The starting design was an antibody Fv set against a methylated-DNA-[protein]-cysteine S-methyltransferase DNA binding domain-containing protein from Saccharibacillus. All structures and binding outcomes here were computer predictions, not measurements.

Target sequence: MNEKERLRAEFDAEFLKELEAAEAEERQAAGRIADEEYSTAEQEWQALAPFTRAVVETIRAIPRGKVMSYGQVAAAAGSPRGARQVVRILHTLSRKYALPWHRVVNIRGEIALDEHGGGGEQQERLEAEGVEFGLGGKIDLSRYRHDGDS

Starting design, numbered sequentially along each chain: VH: EVQLVESGGGLVQPGGSLRLSCVASGLTLNNYEMSWVRQAPGKGLEWVSAISARSSSTYYSDSVKGRFTISRDSSMNTLYLQMDSLRVEDTAVYFCARDRINYIVVPDASGQEFEYWGQGTLVTVSS VL: QSVVTQPPSVSAAPGQKVTISCSGGSFISEFNYVSWYQQLPGTAPKLLIYDDNKRPSGIPDRFSGSKSGTSATLDITGLQTGDEADYYCGTWDDGPSSVVFGGGTKLTVL

A model of the two together, with the target as the first chain:
Amino acid sequence: MNEKERLRAEFDAEFLKELEAAEAEERQAAGRIADEEYSTAEQEWQALAPFTRAVVETIRAIPRGKVMSYGQVAAAAGSPRGARQVVRILHTLSRKYALPWHRVVNIRGEIALDEHGGGGEQQERLEAEGVEFGLGGKIDLSRYRHDGDS
Amino acid sequence: EVQLVESGGGLVQPGGSLRLSCVASGLTLNNYEMSWVRQAPGKGLEWVSAISARSSSTYYSDSVKGRFTISRDSSMNTLYLQMDSLRVEDTAVYFCARDRINYIVVPDASGQEFEYWGQGTLVTVSS
Amino acid sequence: QSVVTQPPSVSAAPGQKVTISCSGGSFISEFNYVSWYQQLPGTAPKLLIYDDNKRPSGIPDRFSGSKSGTSATLDITGLQTGDEADYYCGTWDDGPSSVVFGGGTKLTVL
């Protein structure tokens, strides 16, 4: 594995680890929040930073069978340099706001890889929406990219 | 040996110009976002300017916007800062810094964390 | 207008622990990454911590970072006289879309 492939694997592993942590937290939280959360949901939404709200809204609006890159989401939310923040927002808020996190990919049409080189759940969800994975496991962004301006 | 070396600093009068250079050896500037960060004598660090990994975009702090121009020569592994209309407030040590993330590996990433720094070059603006 | 705040100075004896805080309203958020830099007298800054709590190669584990909400901390344990330096946090500010540094903390080791 050359240095370029090693750095990609390290970044992908960090993303998968964050996603697994979010799933574990979701399992823990399910039993304690049944009754009181109605009254605080709007307050929590309004307490988010404006950029964070814009990211959530941008991701929620990605149509079935379409994708955006992390950088596209950041730009549409008003901060073109904020792609790393989009990754963290997805990790933290996807469950809470029921985000279609699987529709966010990198600018080359690549998704996070697991330790076996497969895309796992993200790939399965995208394929179920009619997204085809082409050469090298990449999504053809000319075909599937959502413009993000609507 | 891995290093970034700034040069081009010196004494200049207000309204004058200087061009700073940052030459990399043992590491590449290609495919990394690069920044200039300055430190006035006895003061803290202040981000000044950045150029994207592919040199497609440039960014400036409000304090220098319209007066400074960042650029890169990839073939010479060199970063530049053209400073025009210099003010006394621009007096500082100027560091070049390379972001830790390689654009080819993580193409959406922007420079937010500086892994390599040069030793700095002093710019003094005084009449 | 957002300001990244650090205590101006901290001090402790060799072998002790110090904690340096970094806070700043909207731009040290749960979703922004925090980095820490050490600047020894007369030298360039050096990256100590990236991505809130990760150490680059060569940084000993007596330096550790953490982040909670809009606040971050750098802990230094087993203090040595060679740790006497200025320490800066850096974070992303969505407004100007740039890195903003804290004002710096001077660490004095007795």

The Fv sat on an arginine-rich patch. Target Arg81, in a loop, formed a salt bridge with heavy Glu33. On the adjoining helix, Arg84 paired with heavy Glu113 and light Asp51, and Arg88 with light Asp52. Light Phe31 and Tyr33 lay against that helix, while heavy CDR-H3 reached across to target Tyr70, Gly71 and Asn106 through Arg108. Each trial was built on the parent sequence, the best design up to that point.

Trial 1 put serine in place of heavy Arg100 and glutamate in place of light Ser97. Arg100 had sat near the like charge of target Arg84, while Ser97 hydrogen-bonded to target Ser79 and Arg81. Predicted binding was judged far worse than the parent's. The variant could not be placed reliably on the target. Both mutations looked electrostatically sensible, but Arg100 may have supported its own loop, or glutamate may have been too long for the serine's niche.

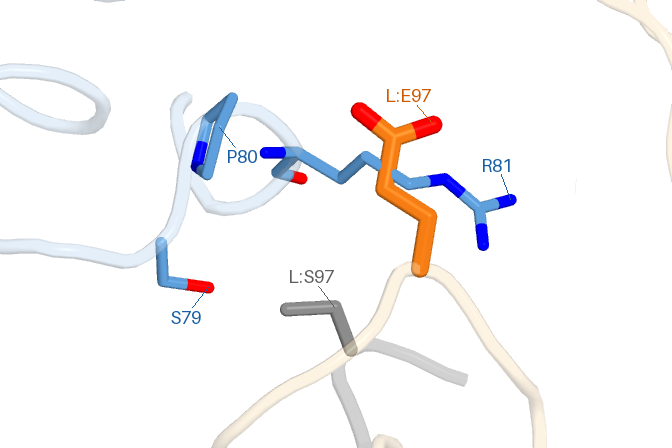
Glutamate overlaid on light Ser97 near target Ser79, Pro80 and Arg81, with the old side chain gray, the new one orange and target residues blue. Throughout, dashed lines are the polar contacts of just the one model drawn; some don't hold up in repeat predictions, and the text doesn't count them.

Trial 2 put tyrosine in place of both light Glu30 and light Trp92. Glu30 had grazed target Arg88 and Thr92, and Trp92 had rested against target Arg81 and Gln85. Modelled recognition of the target was about equal to the parent's, and the parent stayed. Tyr30 only brushed Arg88, and Tyr92 kept the Gln85 contact but not the one with Arg81. Neither original side chain seemed indispensable.

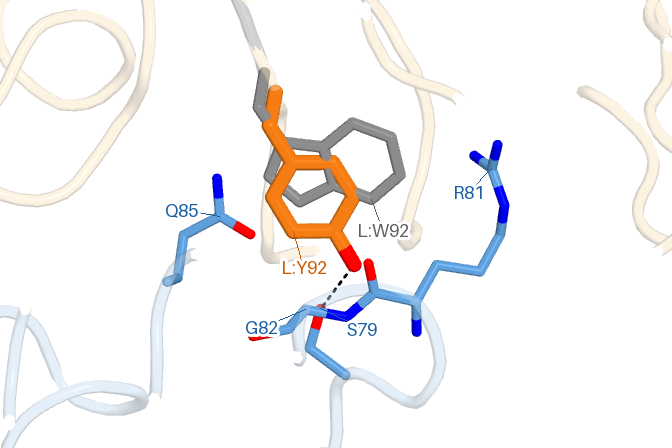
Tyrosine in place of light Trp92, with target Ser79, Arg81, Gly82 and Gln85.

Trial 3 put proline in place of heavy Val105, a CDR-H3 residue in marginal contact with target Arg108. Predicted binding was much weaker, and no dependable pose emerged. So slight a contact hardly explained this. Proline restricts the backbone and removes its amide hydrogen, so it probably distorted the loop that presented heavy Pro107 and Asp108.

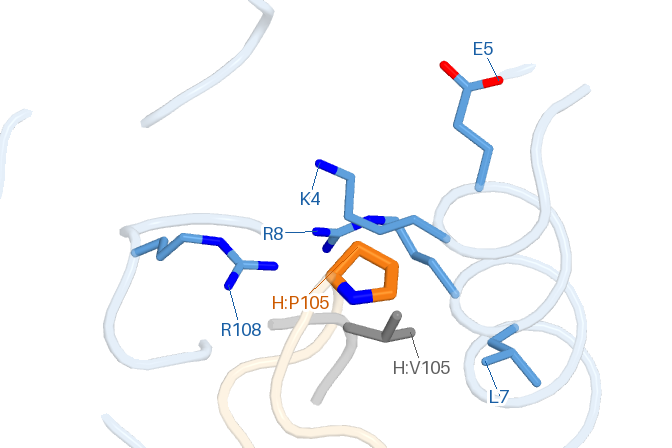
Proline overlaid on heavy Val105, with target Lys4, Glu5, Leu7, Arg8 and Arg108.

Trial 4 put tyrosine in place of heavy Gln112, which hydrogen-bonded to target Gln85, and aspartate in place of light Trp92, which lay against Arg81 and Gln85. The prediction was an impairment, and the complex's arrangement became uncertain. Aspartate may have been too small and polar for a packing position, or tyrosine too bulky; the pair could not be separated.

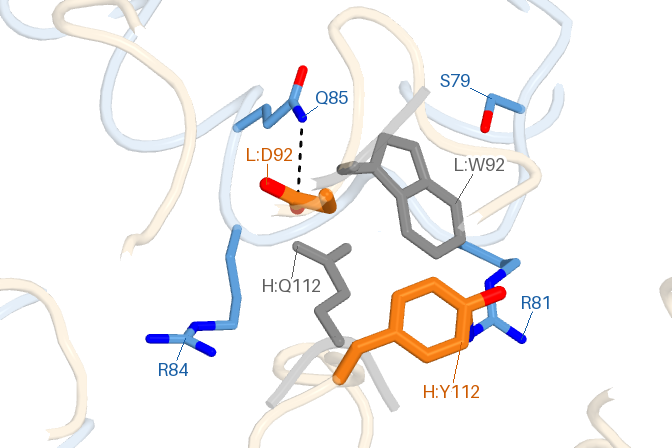
Aspartate in place of light Trp92 and tyrosine in place of heavy Gln112, with target Ser79, Arg81, Arg84 and Gln85.

Trial 5 put alanine in place of heavy Ile104, whose backbone hydrogen-bonded to target Arg108, and leucine in place of light Trp92, the ring against Arg81 and Gln85. Interaction with the target was predicted to be favoured, and both mutations entered the parent sequence. Ala104 kept the backbone bond, which needed no large side chain, and Leu92 still touched Arg81. Light Ser97 gained a hydrogen bond to the Arg81 backbone, and heavy Gln112 left Gln85 for that backbone too. A smaller hydrophobic residue may have let the loops settle around Arg81, though neither mutation was tested alone.

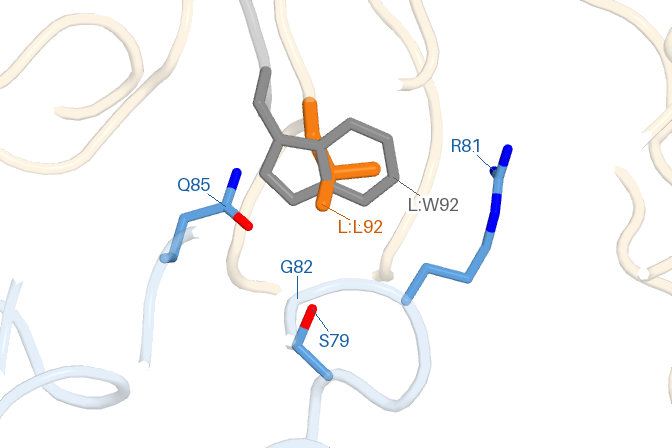
Leucine in place of light Trp92, with target Ser79, Arg81, Gly82 and Gln85.

Trial 6 put proline in place of heavy Val105 in the new parent, where the valine still just reached target Arg108. Computed binding was greatly reduced, again without a trustworthy pose. The same result beside either Ile104 or Ala104 strengthened the inference that this backbone could not accommodate proline.

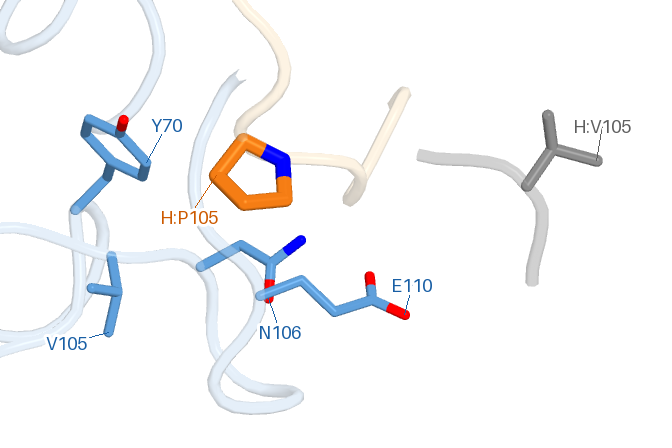
Proline overlaid on heavy Val105, with target Tyr70, Val105, Asn106 and Glu110.

Trial 7 put glutamate in place of heavy Gln112 and glycine in place of light Ser97. Both had touched target Arg81 and hydrogen-bonded to its backbone, and Ser97 had also engaged Ser79 and Pro80. Predicted binding was judged roughly equivalent, so the parent was kept. Glu112 made no lasting contact, and Gly97 retained only its backbone bond to Arg81. The contacts did not explain why these losses cost so little.

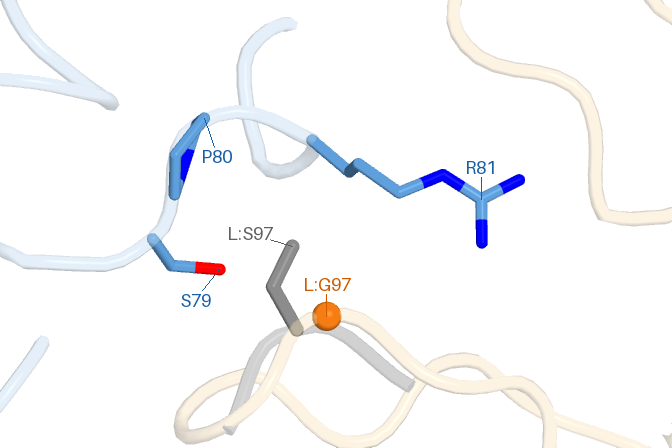
Glycine in place of light Ser97, with target Ser79, Pro80 and Arg81.

Trial 8 put tryptophan in place of light Phe31 and phenylalanine in place of light Leu92. Phe31 had nestled among target Thr52, Arg88, Ile89, Thr92 and Leu93, and Leu92 had touched Arg81. Modelled recognition was poorer than the parent's. Trp31 hydrogen-bonded to Thr52 and stayed against Arg88 and Ile89, but lost Thr92 and Leu93. Phe92 still met Arg81, while hydrogen bonds from heavy Gly111 to Arg84 and light Ser97 to Ser79 disappeared. Either larger side chain could have shifted the fit.

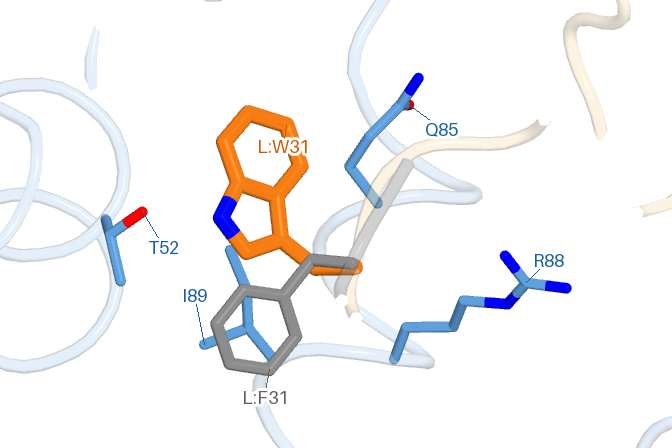
Tryptophan overlaid on light Phe31, with target Thr52, Gln85, Arg88 and Ile89.

Trial 9 put glycine in place of heavy Ser56, a CDR-H2 residue with no consistent target contact. Predicted binding was weaker. Gly56 did not engage the target either, so the contacts offered no explanation, although glycine may have loosened the loop.

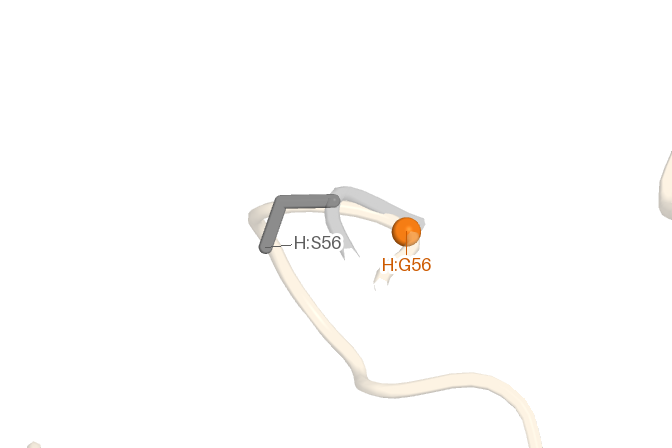
Glycine overlaid on heavy Ser56, with no target residue close enough to draw.

Trial 10 put asparagine in place of heavy Val105, at the fringe of target Arg108, and valine in place of light Phe31, the ring spanning Thr52 and the Arg88 helix. The prediction was close to a wash, and neither was kept. Asn105 skimmed target Lys4, Leu7 and Arg8, and Val31 touched only Arg88 and Ile89. Light Asp51 gained a salt bridge with Arg88, and light Pro96 met Phe51 and Ser79. These gains may have offset the smaller side chain and the loss of contacts from heavy Gln112, light Leu92 and light Asp94.

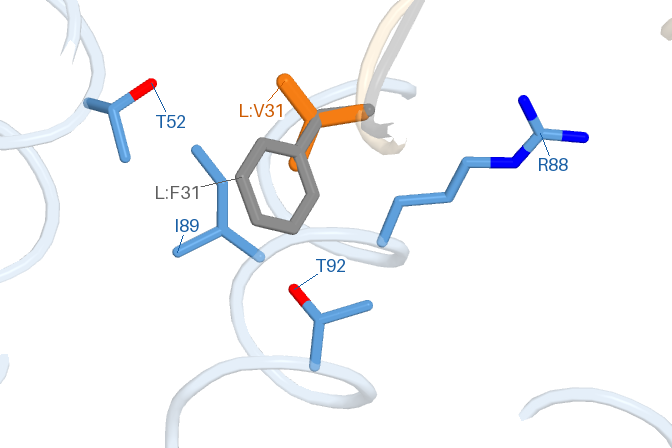
Valine overlaid on light Phe31, with target Thr52, Arg88, Ile89 and Thr92.

Trial 11 put glutamate in place of heavy Gln112, which bonded to the target's Arg81 backbone, and leucine in place of light Phe31, which lay across the Arg88 helix. Interaction was predicted to be strongly disfavoured. Glu112 formed a salt bridge with Arg84 and a hydrogen bond to Gln85, but Leu31 reached only Ile89 and Thr92. Heavy Ser110 and Gly111 engaged Arg81, while Gly111 and light Tyr33 lost hydrogen bonds to Arg84, and light Asp94 lost its bond to Ser79. Since Glu112 had been tolerated in trial 7, suspicion fell on leucine or the combination.

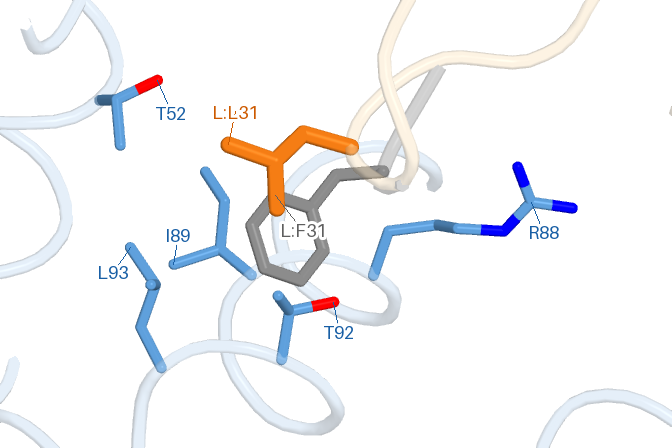
Leucine overlaid on light Phe31, with target Thr52, Arg88, Ile89, Thr92 and Leu93.

Trial 12 put aspartate in place of heavy Ala50, which grazed target Arg81, and tyrosine in place of light Asn32, whose backbone hydrogen-bonded to Arg88. Computed binding was reduced. Asp50 did form a salt bridge with Arg81, and Tyr32 kept the backbone bond while leaning on Gln85. However, heavy Gln112 lost its bond to the Arg81 backbone, light Leu92 left Arg81, and light Asp94 left Phe51. The new contacts apparently displaced existing ones.

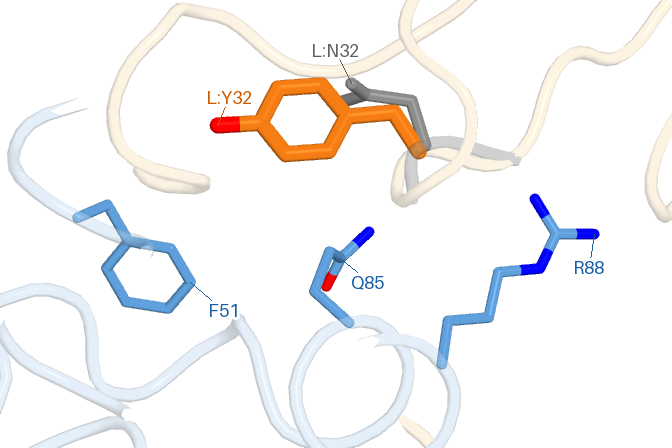
Tyrosine overlaid on light Asn32, with target Phe51, Gln85 and Arg88.

Trial 13 put glutamine in place of heavy Glu33, the CDR-H1 residue salt-bridged to target Arg81. Predicted binding was judged far worse, and no convincing pose remained. Glutamine has nearly the shape of glutamate without its charge, so this lone mutation pointed to the salt bridge as an anchor.

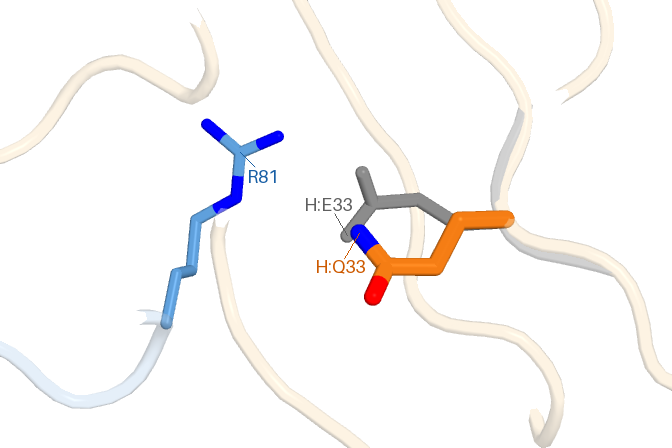
Glutamine overlaid on heavy Glu33, with target Arg81.

Trial 14 put threonine in place of light Val99, a CDR-L3 residue in faint contact with target Arg81. Modelled recognition was greatly improved, and the mutation joined the parent sequence. Thr99 hydrogen-bonded to Arg81, and heavy Trp47 now lay against that arginine, though light Ser97 no longer packed against it. Threonine trades one methyl of valine for a hydroxyl, which probably gave the arginine a polar partner without adding bulk.

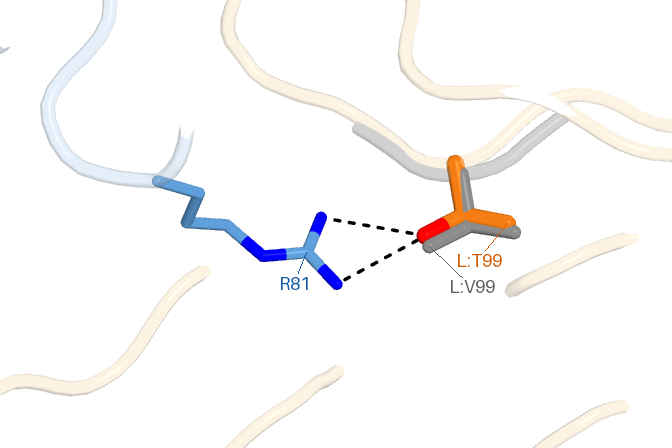
Threonine in place of light Val99, with target Arg81.

Trial 15 put isoleucine in place of light Phe31, still seated among target Thr52, Arg88, Ile89, Thr92 and Leu93. Predicted binding was weaker. Ile31 touched Gln85, Arg88 and Ile89 but missed Thr52, Thr92 and Leu93, and light Tyr33 lost its hydrogen bond to Arg88. The flat ring seemed to cover this surface best; valine had broken even only alongside another mutation and new contacts elsewhere.

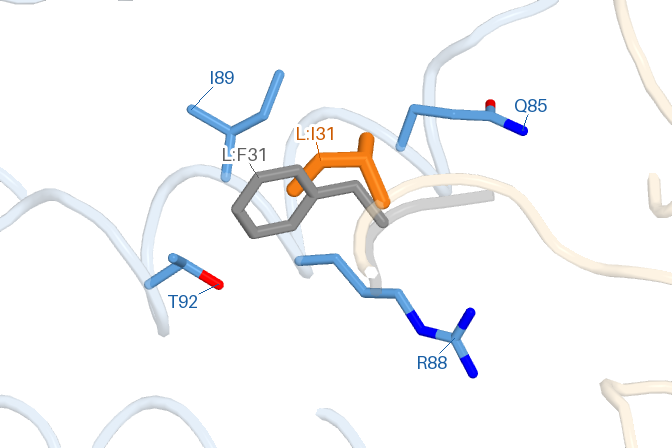
Isoleucine overlaid on light Phe31, with target Gln85, Arg88, Ile89 and Thr92.

Trial 16 put asparagine in place of light Tyr33, which lay along target Arg84, Gln85 and Arg88 and hydrogen-bonded to Arg88 and the Arg84 backbone. The prediction was a severe impairment, with no settled pose. Asparagine can form hydrogen bonds, but presumably lacked both the reach and the aromatic face to bridge these arginines.

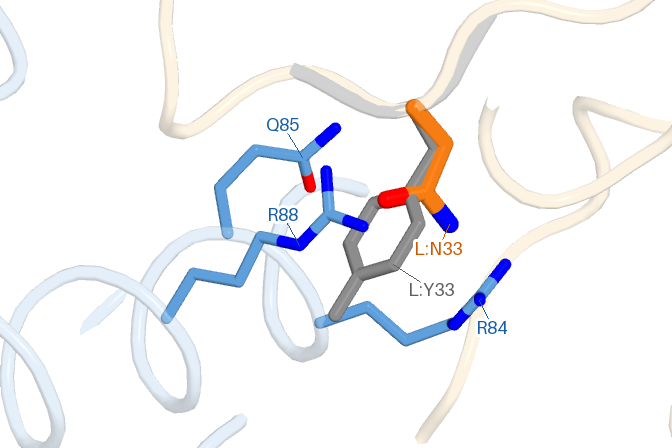
Asparagine overlaid on light Tyr33, with target Arg84, Gln85 and Arg88.

The best design overall came from trial 14 and carried heavy Ala104, light Leu92 and light Thr99. Its predicted binding was far better than the starting design's, with a confidently modelled interface.

Final design: VH: EVQLVESGGGLVQPGGSLRLSCVASGLTLNNYEMSWVRQAPGKGLEWVSAISARSSSTYYSDSVKGRFTISRDSSMNTLYLQMDSLRVEDTAVYFCARDRINYAVVPDASGQEFEYWGQGTLVTVSS VL: QSVVTQPPSVSAAPGQKVTISCSGGSFISEFNYVSWYQQLPGTAPKLLIYDDNKRPSGIPDRFSGSKSGTSATLDITGLQTGDEADYYCGTLDDGPSSTVFGGGTKLTVL

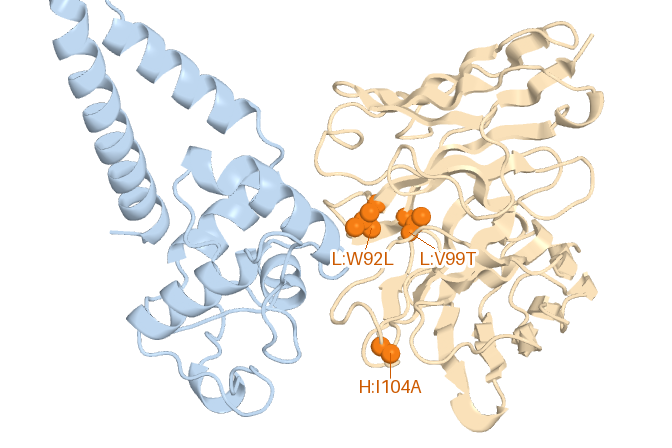
The final complex, with the target pale blue, the binder pale orange and side chains that differ from the start as orange spheres.

The predictions favoured a binder that surrounded target Arg81 with a negative charge at heavy 33 and a small hydroxyl side chain at light 99. Leucine suited light 92, though its benefit was never separated from that of alanine at heavy 104. Along the Arg84 to Leu93 helix, they favoured aromatics: tyrosine at light 33 for packing and hydrogen bonds, and phenylalanine at light 31 for breadth of contact. Heavy Glu113, light Asp51 and light Asp52 paired with Arg84 and Arg88, and heavy Asp108 held the target's Ser69 to Gly71 segment, but none of these was varied.

The predictions argued against neutralizing heavy Glu33, replacing either CDR-L1 aromatic with a smaller side chain on its own, and placing proline at heavy 105 or glycine at heavy 56. Extra acidic residues were no shortcut on this basic surface, since no variant that added one improved on its parent, even when a new salt bridge formed.